# Mutating a nanobody against an N6-adenine-specific methylase

The target is an N6-adenine-specific methylase from Synergistales, or possibly one domain of it.

Target sequence: MRKTSSKVLLALFNAIGDISGRSFLDLFSGSGQIAREAWARGARPVVAVEADKASCANLRSLCRDREGLEVVCMDVRRALPKLAKGGYEFSVIFADPPYEYGWIGWLLSSLPKYDLLLKPDGLLVLERSKREDLPLPLEGWNLYKERSYGDTVLSFLCRGEGSPKEEK

Starting nanobody, numbered sequentially along the chain: QVQLQESGGGLVQAGGSLRLSCAASGTIDKYYEMGWYRQAPGKEREFVATITSRGYTNYADSVKGRFTISRDNAKNTVYLQMNSLKPEDTAVYYCAVKRVLREEPSYWGQGTQVTVSS

Predicted complex (target, then binder):
């Protein structure tokens, strides 16, 4: 079971900035470390998706007292259409998929199909191995920031027509 | 807190039509879907139909093609148009509100009786 280091966790939320009152989706949530931190920082609603039954049961137990944090025990491929049909829109989508299973490519091609899931001014943050390149070209995505921590890279992407430089 | 008030039940002949309404008081955020369940005497309550805030519908197999769920967001009201009614549709029909991501409804109405005579 993989945990995000304390250094990467702090760097993530420092880079995201004030998330109070903003909606947050944690895909491949695992232990729920990211979702729980987002909730603690005031994100609402927070949705954590985890496909592994044992991990998800533990996550539900950890989160039972956190109003506005919902745990979804299902595969991300099933969760995304359910969230879209349910009217969810997120300011931040975070994903830390298993390395080298093609999830990054899948996410980048699939999320635009659910154009309401990520708000127009929203952020997709990918935690990836530096050995797993982003697919190029980034059709429909602007990569405007990356942060490296050893073998871990945080890639910050947005939907839109402008360049990352114009959004700063 | 949400309160649900059903209306439109009654007695109808087989093959006929009936339209149920359910008005919700209070605030239902967009992460709730509204729906209908029914319970025949001596049987467990069963799912009939739901509709999300974006208008996506889901139906029990036994009613597909005959029943249509719709929603008026301005009135916070859900409707069930029931056509080609059969005696086996006889039940108390309950309006319900469920969070999209949960399996069980959070709020229930009092129910309205639908009786389909042969």
């Amino acid at each position: 079971m993989r945990k995000t280091s304390s250094k990467v966790l702090l760097a993530l939320f420092n880079a995201i900035g004030d998330i109070s009152g903003r909606s947050f989706l944690d895909l491949f949530s695992g232990s729920g470390q990211i979702a729980r931190e987002a909730w603690a920082r005031g994100a609402r609603p927070v949705v954590a998706v985890e496909a592994d039954k044992a991990s998800c049961a533990n996550l539900r137990s950890l989160c039972r007292d956190r109003e506005g944090l919902e745990v979804v025990c299902m595969d991300v491929r099933r969760a995304l259409p359910k969230l879209a049909k349910g009217g969810y829109e997120f300011s931040v989508i975070f994903a830390d998929p298993p390395y080298e299973y093609g999830w990054i490519g899948w996410l980048l091609s699939s999320l635009p199909k659910y154009d309401l899931l990520l708000k127009p001014d929203g952020l997709l943050v990918l935690e990836r191995s530096k050995r797993e390149d982003l697919p190029l070209p980034l059709e429909g995505w602007n990569l405007y920031k990356e942060r490296s921590y050893g073998d871990t890279v945080l890639s910050f992407l947005c939907r839109g027509e402008g360049s990352p430089k114009e959004e700063k | 807190q949400v309160q649900l008030q059903e209306s439109g039940g009654g007695l109808v002949q087989a093959g006929g039509s009936l339209r149920l309404s359910c008005a919700a008081s209070g605030t239902i955020d967009k992460y709730y879907e509204m729906g209908w369940y029914r319970q025949a005497p001596g049987k467990e309550r069963e799912f009939v139909a739901t509709i999300t805030s974006r208008g996506y519908t889901n139906y029990a197999d036994s009613v597909k093609g005959r029943f249509t769920i719709s929603r008026d967001n301005a009135k916070n009201t859900v409707y069930l148009q029931m056509n080609s009614l059969k005696p086996e549709d006889t039940a108390v029909y309950y309006c319900a509100v469920k969070r999209v991501l949960r399996e069980e409804p959070s709020y229930w109405g009092q129910g309205t009786q639908v009786t389909v005579s042969s």

Every structure and binding outcome here is a computed prediction, not a measurement.

## Round 1

Problem: Is it true that K30R/V100I would leave binding to the target unaffected?

Solution: No, predicted binding drops sharply. In the starting binder, K30 in CDR1 grazes the target's G86, G87 and E89, while V100 in CDR3 rests against G86 at the end of a helix. The variant cannot be placed reliably. Both mutations are conservative but add bulk, which may crowd this spot.

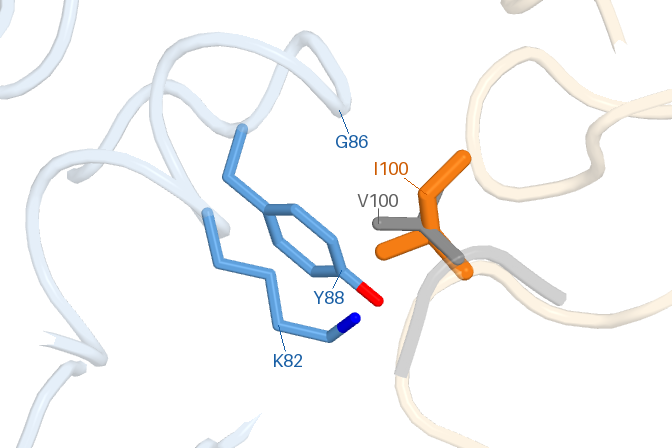
V100I near the target's K82, G86 and Y88, with the old side chain gray, the new one orange and target residues blue. Throughout, dashed lines are the polar contacts of just the one model drawn; the text follows the consensus of the predictions, so the two can differ.

## Round 2

Problem: Imagine a binder that differs from the running best only by Y56M/L101D. How would its affinity compare?

Solution: Its predicted affinity is much lower. The binder's Y56, in CDR2, lies against the target's K85, and L101, in CDR3, covers a largely hydrophobic patch of V47, E70, V72, K82, L83 and Y88. No dependable complex emerges. Aspartate would plausibly repel the target's E70, though losing the ring at 56 may also matter.

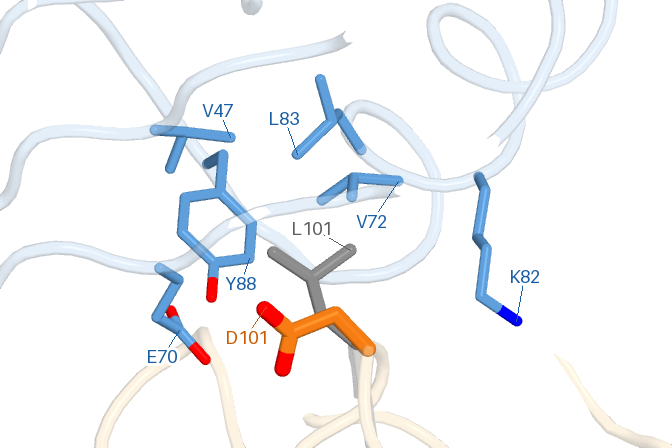
L101D, overlaid on the earlier pose, among the target's V47, E70, V72, K82, L83 and Y88.

## Round 3

Problem: Is Y31F/Y56R worth making?

Solution: Probably not, as binding is predicted to fall steeply. The binder's Y31, in CDR1, normally leans on the target's loop residues P45 and Y88, but the variant's position is uncertain. Phenylalanine removes only a hydroxyl, whereas arginine at 56 would put a positive charge beside the target's K85, making it the likelier cause.

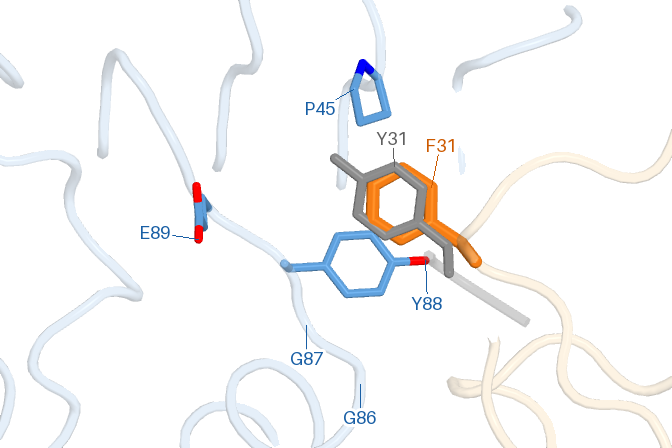
Y31F near the target's P45, G86, G87, Y88 and E89.

## Round 4

Problem: Does K30R/R99S impair binding to the target?

Solution: Yes, severely in the prediction. The binder's R99, in CDR3, forms a salt bridge with E70 on a target strand, and serine is too short and uncharged to replace it. The variant finds no convincing placement. However, K30R also appears in round 1, so the lost bridge cannot take all the blame with certainty.

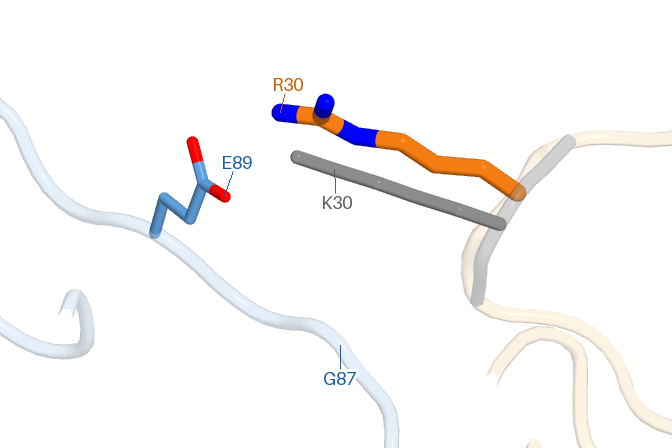
K30R beside the target's G87 and E89.

## Round 5

Problem: How does Y31F/Y56F stack up against the running best on binding?

Solution: It is predicted to fall behind. The binder's F31 keeps the target's Y88 but trades P45 for G87, and F56 still lies against K85. Keeping both rings preserves a recognizable interface, yet at least one of the missing hydroxyls seems useful. Neither has an identified hydrogen bond to the target that would explain this.

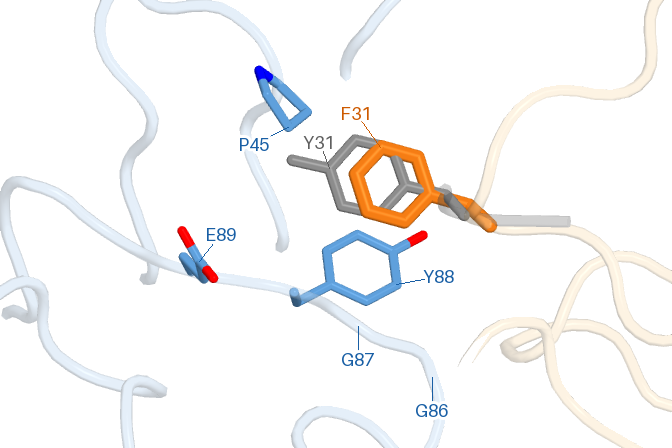
Y31F with the target's P45, G87 and Y88 and their neighbors.

## Round 6

Problem: Is complex formation favored or disfavored by E33D/N58D?

Solution: Disfavored, according to the prediction. Neither binder position, 33 in CDR1 or 58 in CDR2, touches the target consistently before or after. Elsewhere, the binder's V100 gains the target's Y88 while Y31 loses P45. The effect may be indirect, through loop shape or added negative charge. The starting design remains the running best.

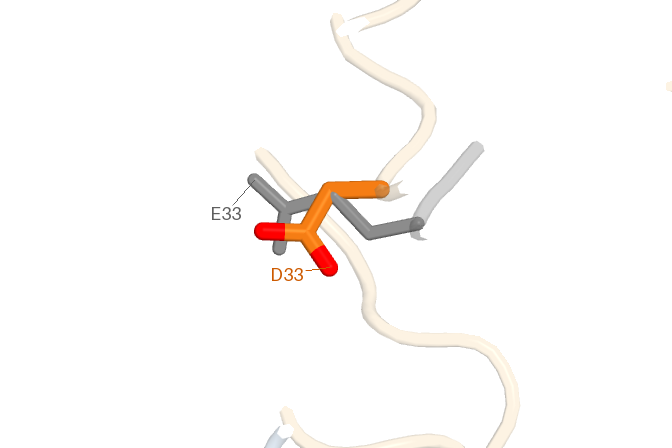
E33D, with no target residue near enough to draw.

## Round 7

Problem: Is it true that R54P/L101T would leave binding unaffected?

Solution: No, predicted binding rises, and this becomes the running best. In CDR2, R54 had a salt bridge to the target's E89, a hydrogen bond to the A84 backbone and contact with G87 and L116. P54 simply sits against G86 and G87.

The binder's T101 covers less than leucine did, retaining the target's E70, V72 and Y88, but now hydrogen bonds to E70. The binder's T52 also gains G86, and V100 gains K82 and Y88. A polar partner for E70 and a stiffer CDR2 are both plausible benefits.

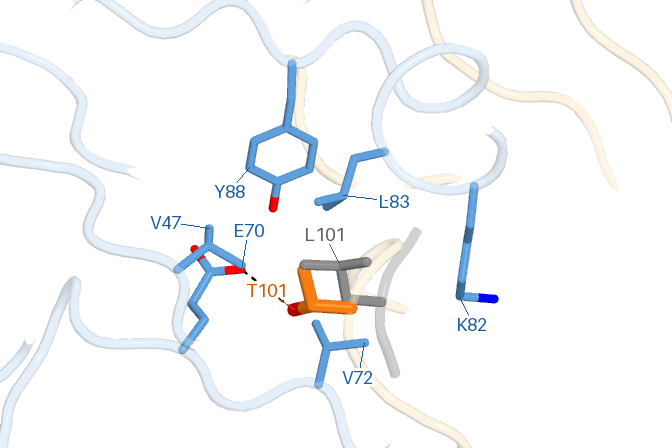
L101T among the target's V47, E70, V72, K82, L83 and Y88.

## Round 8

Problem: Imagine the running best with only Y31K/T101I added. How would its affinity compare?

Solution: Affinity is expected to be far lower, and the modelled complex is unreliable. Lysine removes the binder's ring from the target's P45 and Y88. Isoleucine branches like threonine but has no hydroxyl to offer the target's E70. Either loss could be responsible.

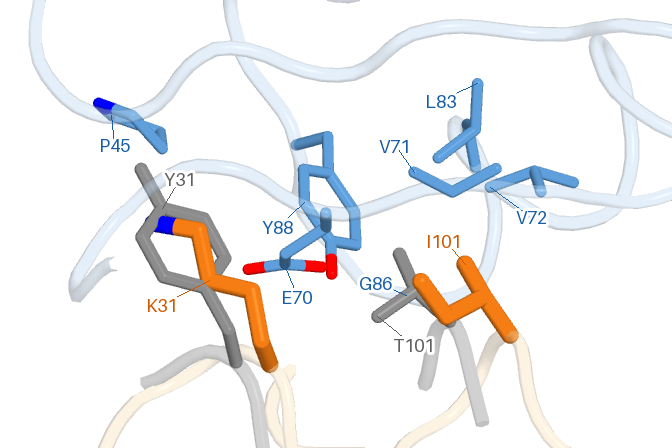
T101I and Y31K near the target's P45, E70, V72, L83 and Y88.

## Round 9

Problem: Would Y31F/P54R be worth adopting?

Solution: Not for binding, since little change is expected, and the running best stays. The binder's F31 again exchanges the target's P45 for G87, while R54 recovers its links to E89 and the A84 backbone. Proline thus looks dispensable, which suggests that T101 supplies the gain in round 7, unless the present mutations offset each other.

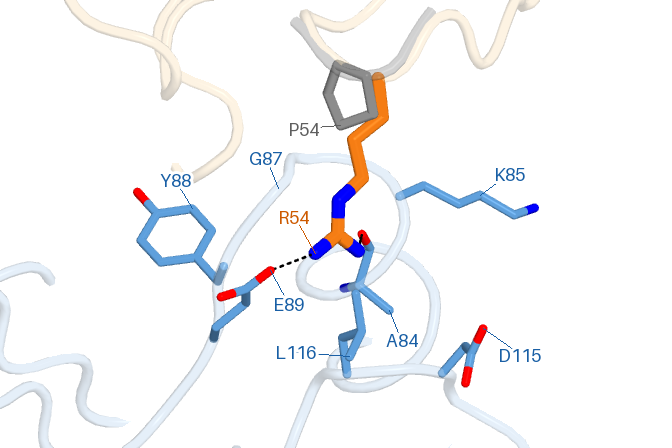
P54R beside the target's A84, K85, G87, E89 and L116.

## Round 10

Problem: Does K30Q/Y31F impair binding?

Solution: No, predicted binding is left about intact, and neither mutation is kept. The binder's Q30 only brushes the target's G86, where lysine brushed G86 and G87, so its charge seems unimportant. F31 lies against the target's G87 and Y88. With Y31F tolerated again, Y56F becomes the stronger suspect in round 5.

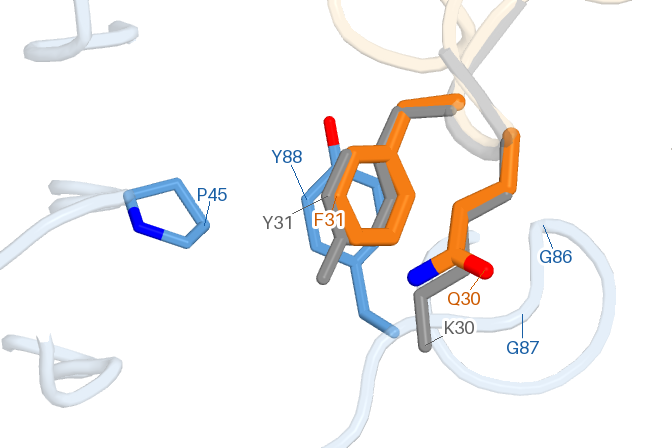
Y31F and K30Q near the target's P45, G86, G87 and Y88.

## Round 11

Problem: How does Y31F/T101Y compare with the running best on binding?

Solution: It is predicted to come out ahead and becomes the running best. The binder's F31 now spans the target's P45, G87 and Y88. Y101 keeps the hydrogen bond to E70 and contact with V72, and reaches L83 in place of Y88. Tyrosine probably suits this patch by pairing a hydroxyl with a broad hydrophobic face, although it is not tested alone.

Elsewhere, the binder's K98 leaves the similarly charged target K82, D29 approaches the similarly charged E70, and V100 loses Y88.

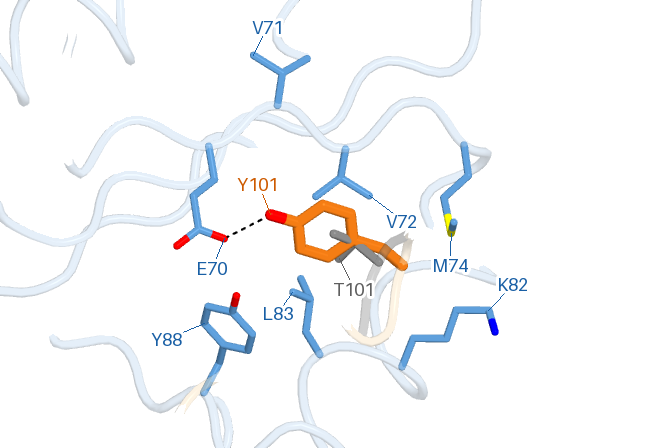
T101Y near the target's E70, V72, L83 and Y88, with the old binder overlaid on the new pose.

## Round 12

Problem: Is complex formation favored or disfavored by P54R/V100L?

Solution: It is predicted to be strongly disfavored. The binder's R54 regains its earlier partners, but L100 meets the target's K85 instead of K82 and G86. The binder's T52 loses its close fit with K85 and G86, and Y101 its fit against E70. Since P54R is tolerated in round 9, the larger leucine probably disturbs the seating, consistent with V100I in round 1.

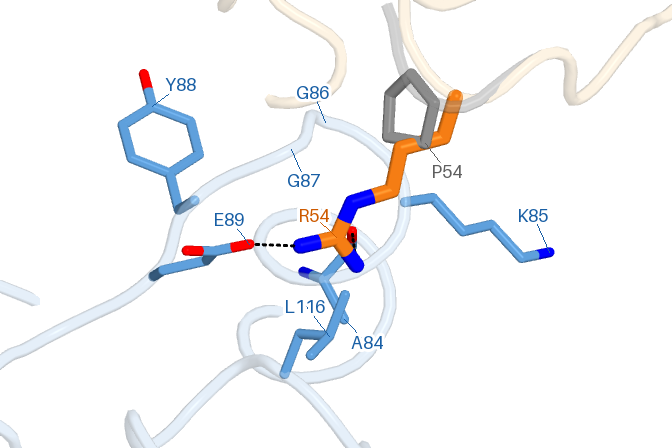
P54R near the target's A84, G87, E89 and L116.

## Round 13

Problem: Is it true that R99H/Y101L would leave binding unaffected?

Solution: No, a large drop is predicted. The binder's H99 touches the target's E70 without a salt bridge, and L101 recovers its broad hydrophobic contact but cannot hydrogen bond. The binder's F31 also loses G87, and V100 loses K82. Stripping E70 of both polar partners apparently outweighs the wider coverage and the departure of the binder's R102 from the target's positive R60.

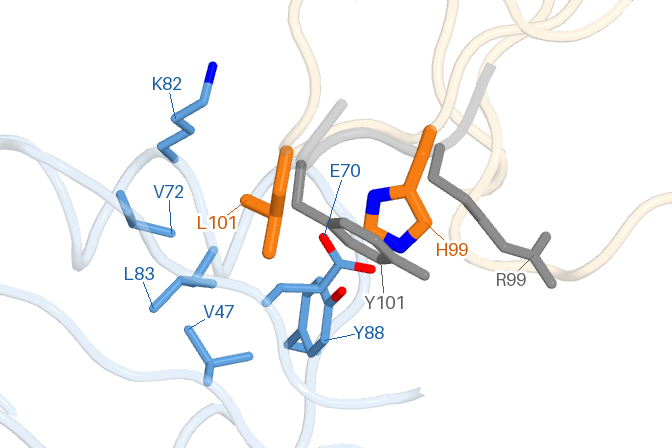
Y101L and R99H near the target's V47, E70, V72 and Y88, with the old binder overlaid on the new pose.

## Round 14

Problem: Imagine a binder differing from the running best only by F31W/S53T. How would its affinity compare?

Solution: The predicted affinity is much weaker, with no trustworthy placement. Tryptophan may be too large for the space that the binder's F31 fills beside the target's P45, G87 and Y88. Threonine also adds a methyl group in CDR2, where S53 skims the target's G86 and G87.

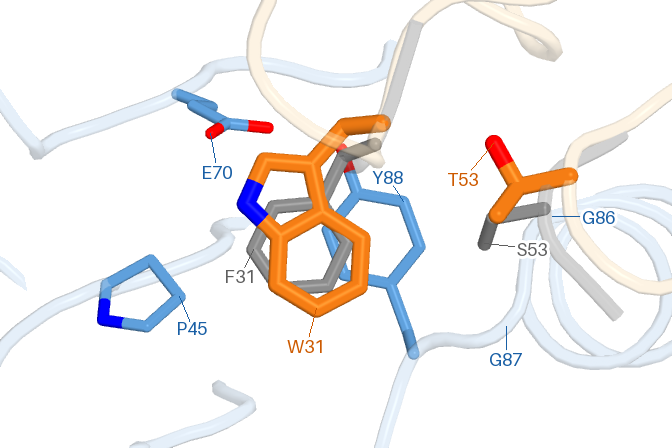
F31W and S53T near the target's P45, G86, G87 and Y88.

## Round 15

Problem: Is S53H/Y101F worth making?

Solution: Probably not, because binding is predicted to fall. The binder's H53 makes no lasting contact with the target. F101 lies against the target's E70, V72, L83 and Y88 but lacks the hydrogen bond to E70, and the binder's D29 moves away from that glutamate. The result fits a useful hydroxyl at 101, though H53 may contribute.

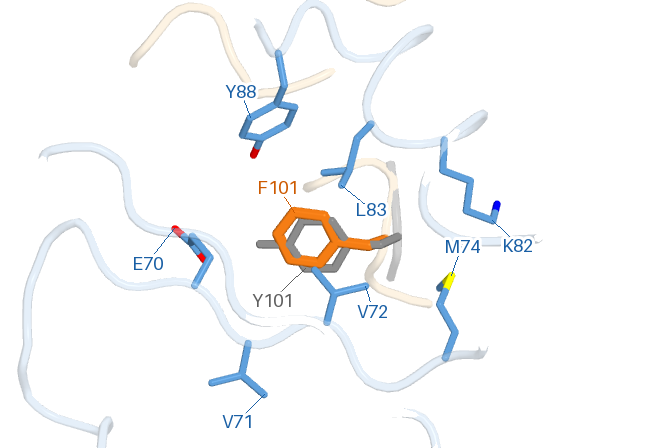
Y101F among the target's E70, V72, L83 and Y88.

## Round 16

Problem: Does K30S/F31G impair binding?

Solution: Yes, it is predicted to do so badly. The binder's S30 remains peripheral. G31 forms a backbone hydrogen bond with the target's G86 but abandons the ring's contacts with P45, G87 and Y88. The binder's R99 gains a hydrogen bond to Y88, while T52 loses G86 and V100 loses K82. The new bonds seem a poor substitute for the ring.

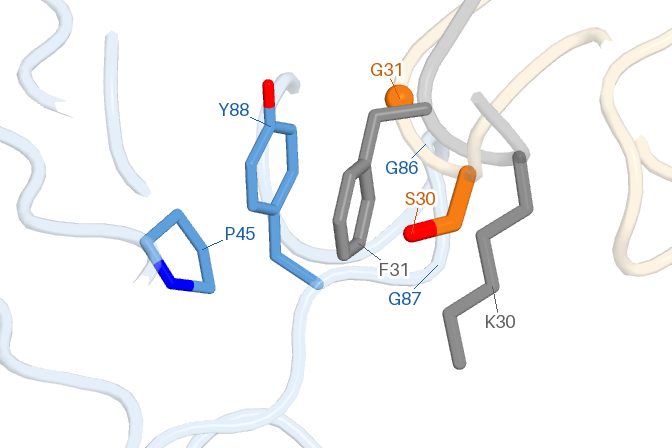
F31G and K30S beside the target's P45, G86, G87 and Y88.

## Round 17

Problem: How does F31I/S53H stack up against the running best?

Solution: Far behind in predicted binding, with no well-defined complex. S53H accompanies a milder loss in round 15, which points toward F31I. Isoleucine is hydrophobic, but its branched shape may not replace a flat ring against the target's P45 and Y88.

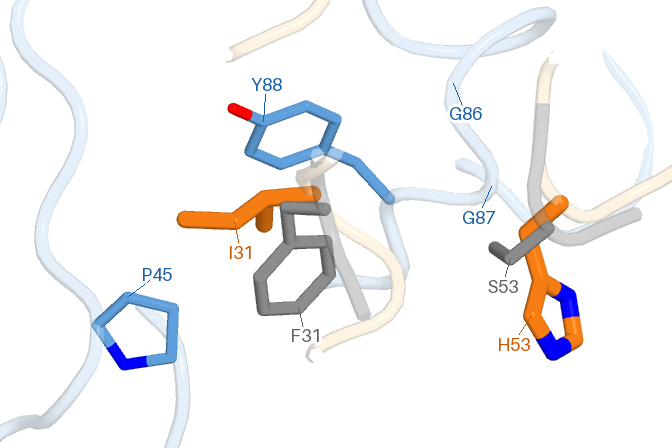
F31I and S53H near the target's P45, G86, G87 and Y88.

## Round 18

Problem: Is complex formation favored or disfavored by F31W/R99M?

Solution: Heavily disfavored in the prediction, which leaves the binder's position unresolved. Methionine has much of arginine's length but no charge to pair with the target's E70, and tryptophan may again crowd the P45 and Y88 site. Their separate effects are unknown.

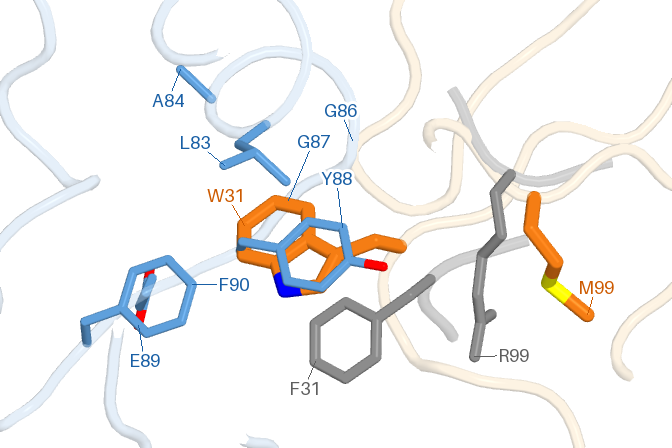
F31W and R99M, overlaid on the earlier pose, near the target's L83, G86, G87, Y88 and E89.

## What the predictions favor

The best design is that of round 11, carrying Y31F/R54P/L101Y relative to the start. It is predicted to bind far better than the starting nanobody, with moderate confidence in its interface.

Final sequence: QVQLQESGGGLVQAGGSLRLSCAASGTIDKFYEMGWYRQAPGKEREFVATITSPGYTNYADSVKGRFTISRDNAKNTVYLQMNSLKPEDTAVYYCAVKRVYREEPSYWGQGTQVTVSS

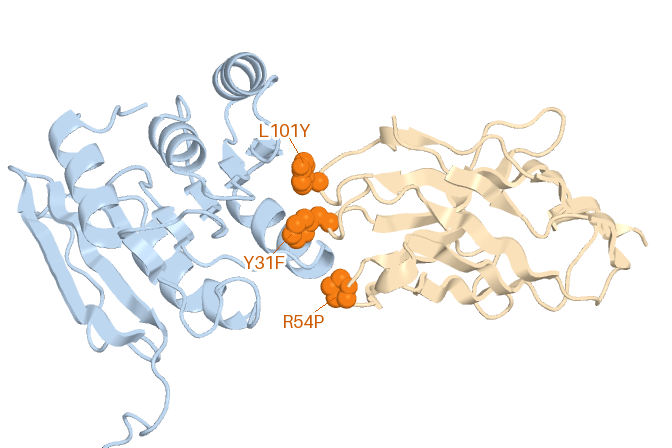
The final complex, with the target pale blue, the binder pale orange and side chains that differ from the start as orange spheres.

Because mutations come in pairs, preferences at single positions are inferences. The predictions favor two polar partners for the target's E70: arginine at binder position 99 and a hydroxyl at 101, preferably from tyrosine, whose ring also covers the target's V72 and L83. The target's P45 and Y88 suit phenylalanine or tyrosine at binder position 31.

Around the end of the target's helix, the favored binder keeps a compact valine at 100, tyrosine at 56 against K85, and T52 hydrogen bonded to the K85 backbone. Binder position 54 accepts proline or arginine, and 30 appears to tolerate glutamine.

The predictions argue against removing the binder's charge at 99, putting an acid at 101, enlarging 53 or 100, replacing Y56, or using tryptophan or a nonaromatic residue at 31. Even changes away from the contact surface, such as E33D/N58D, can weaken predicted binding.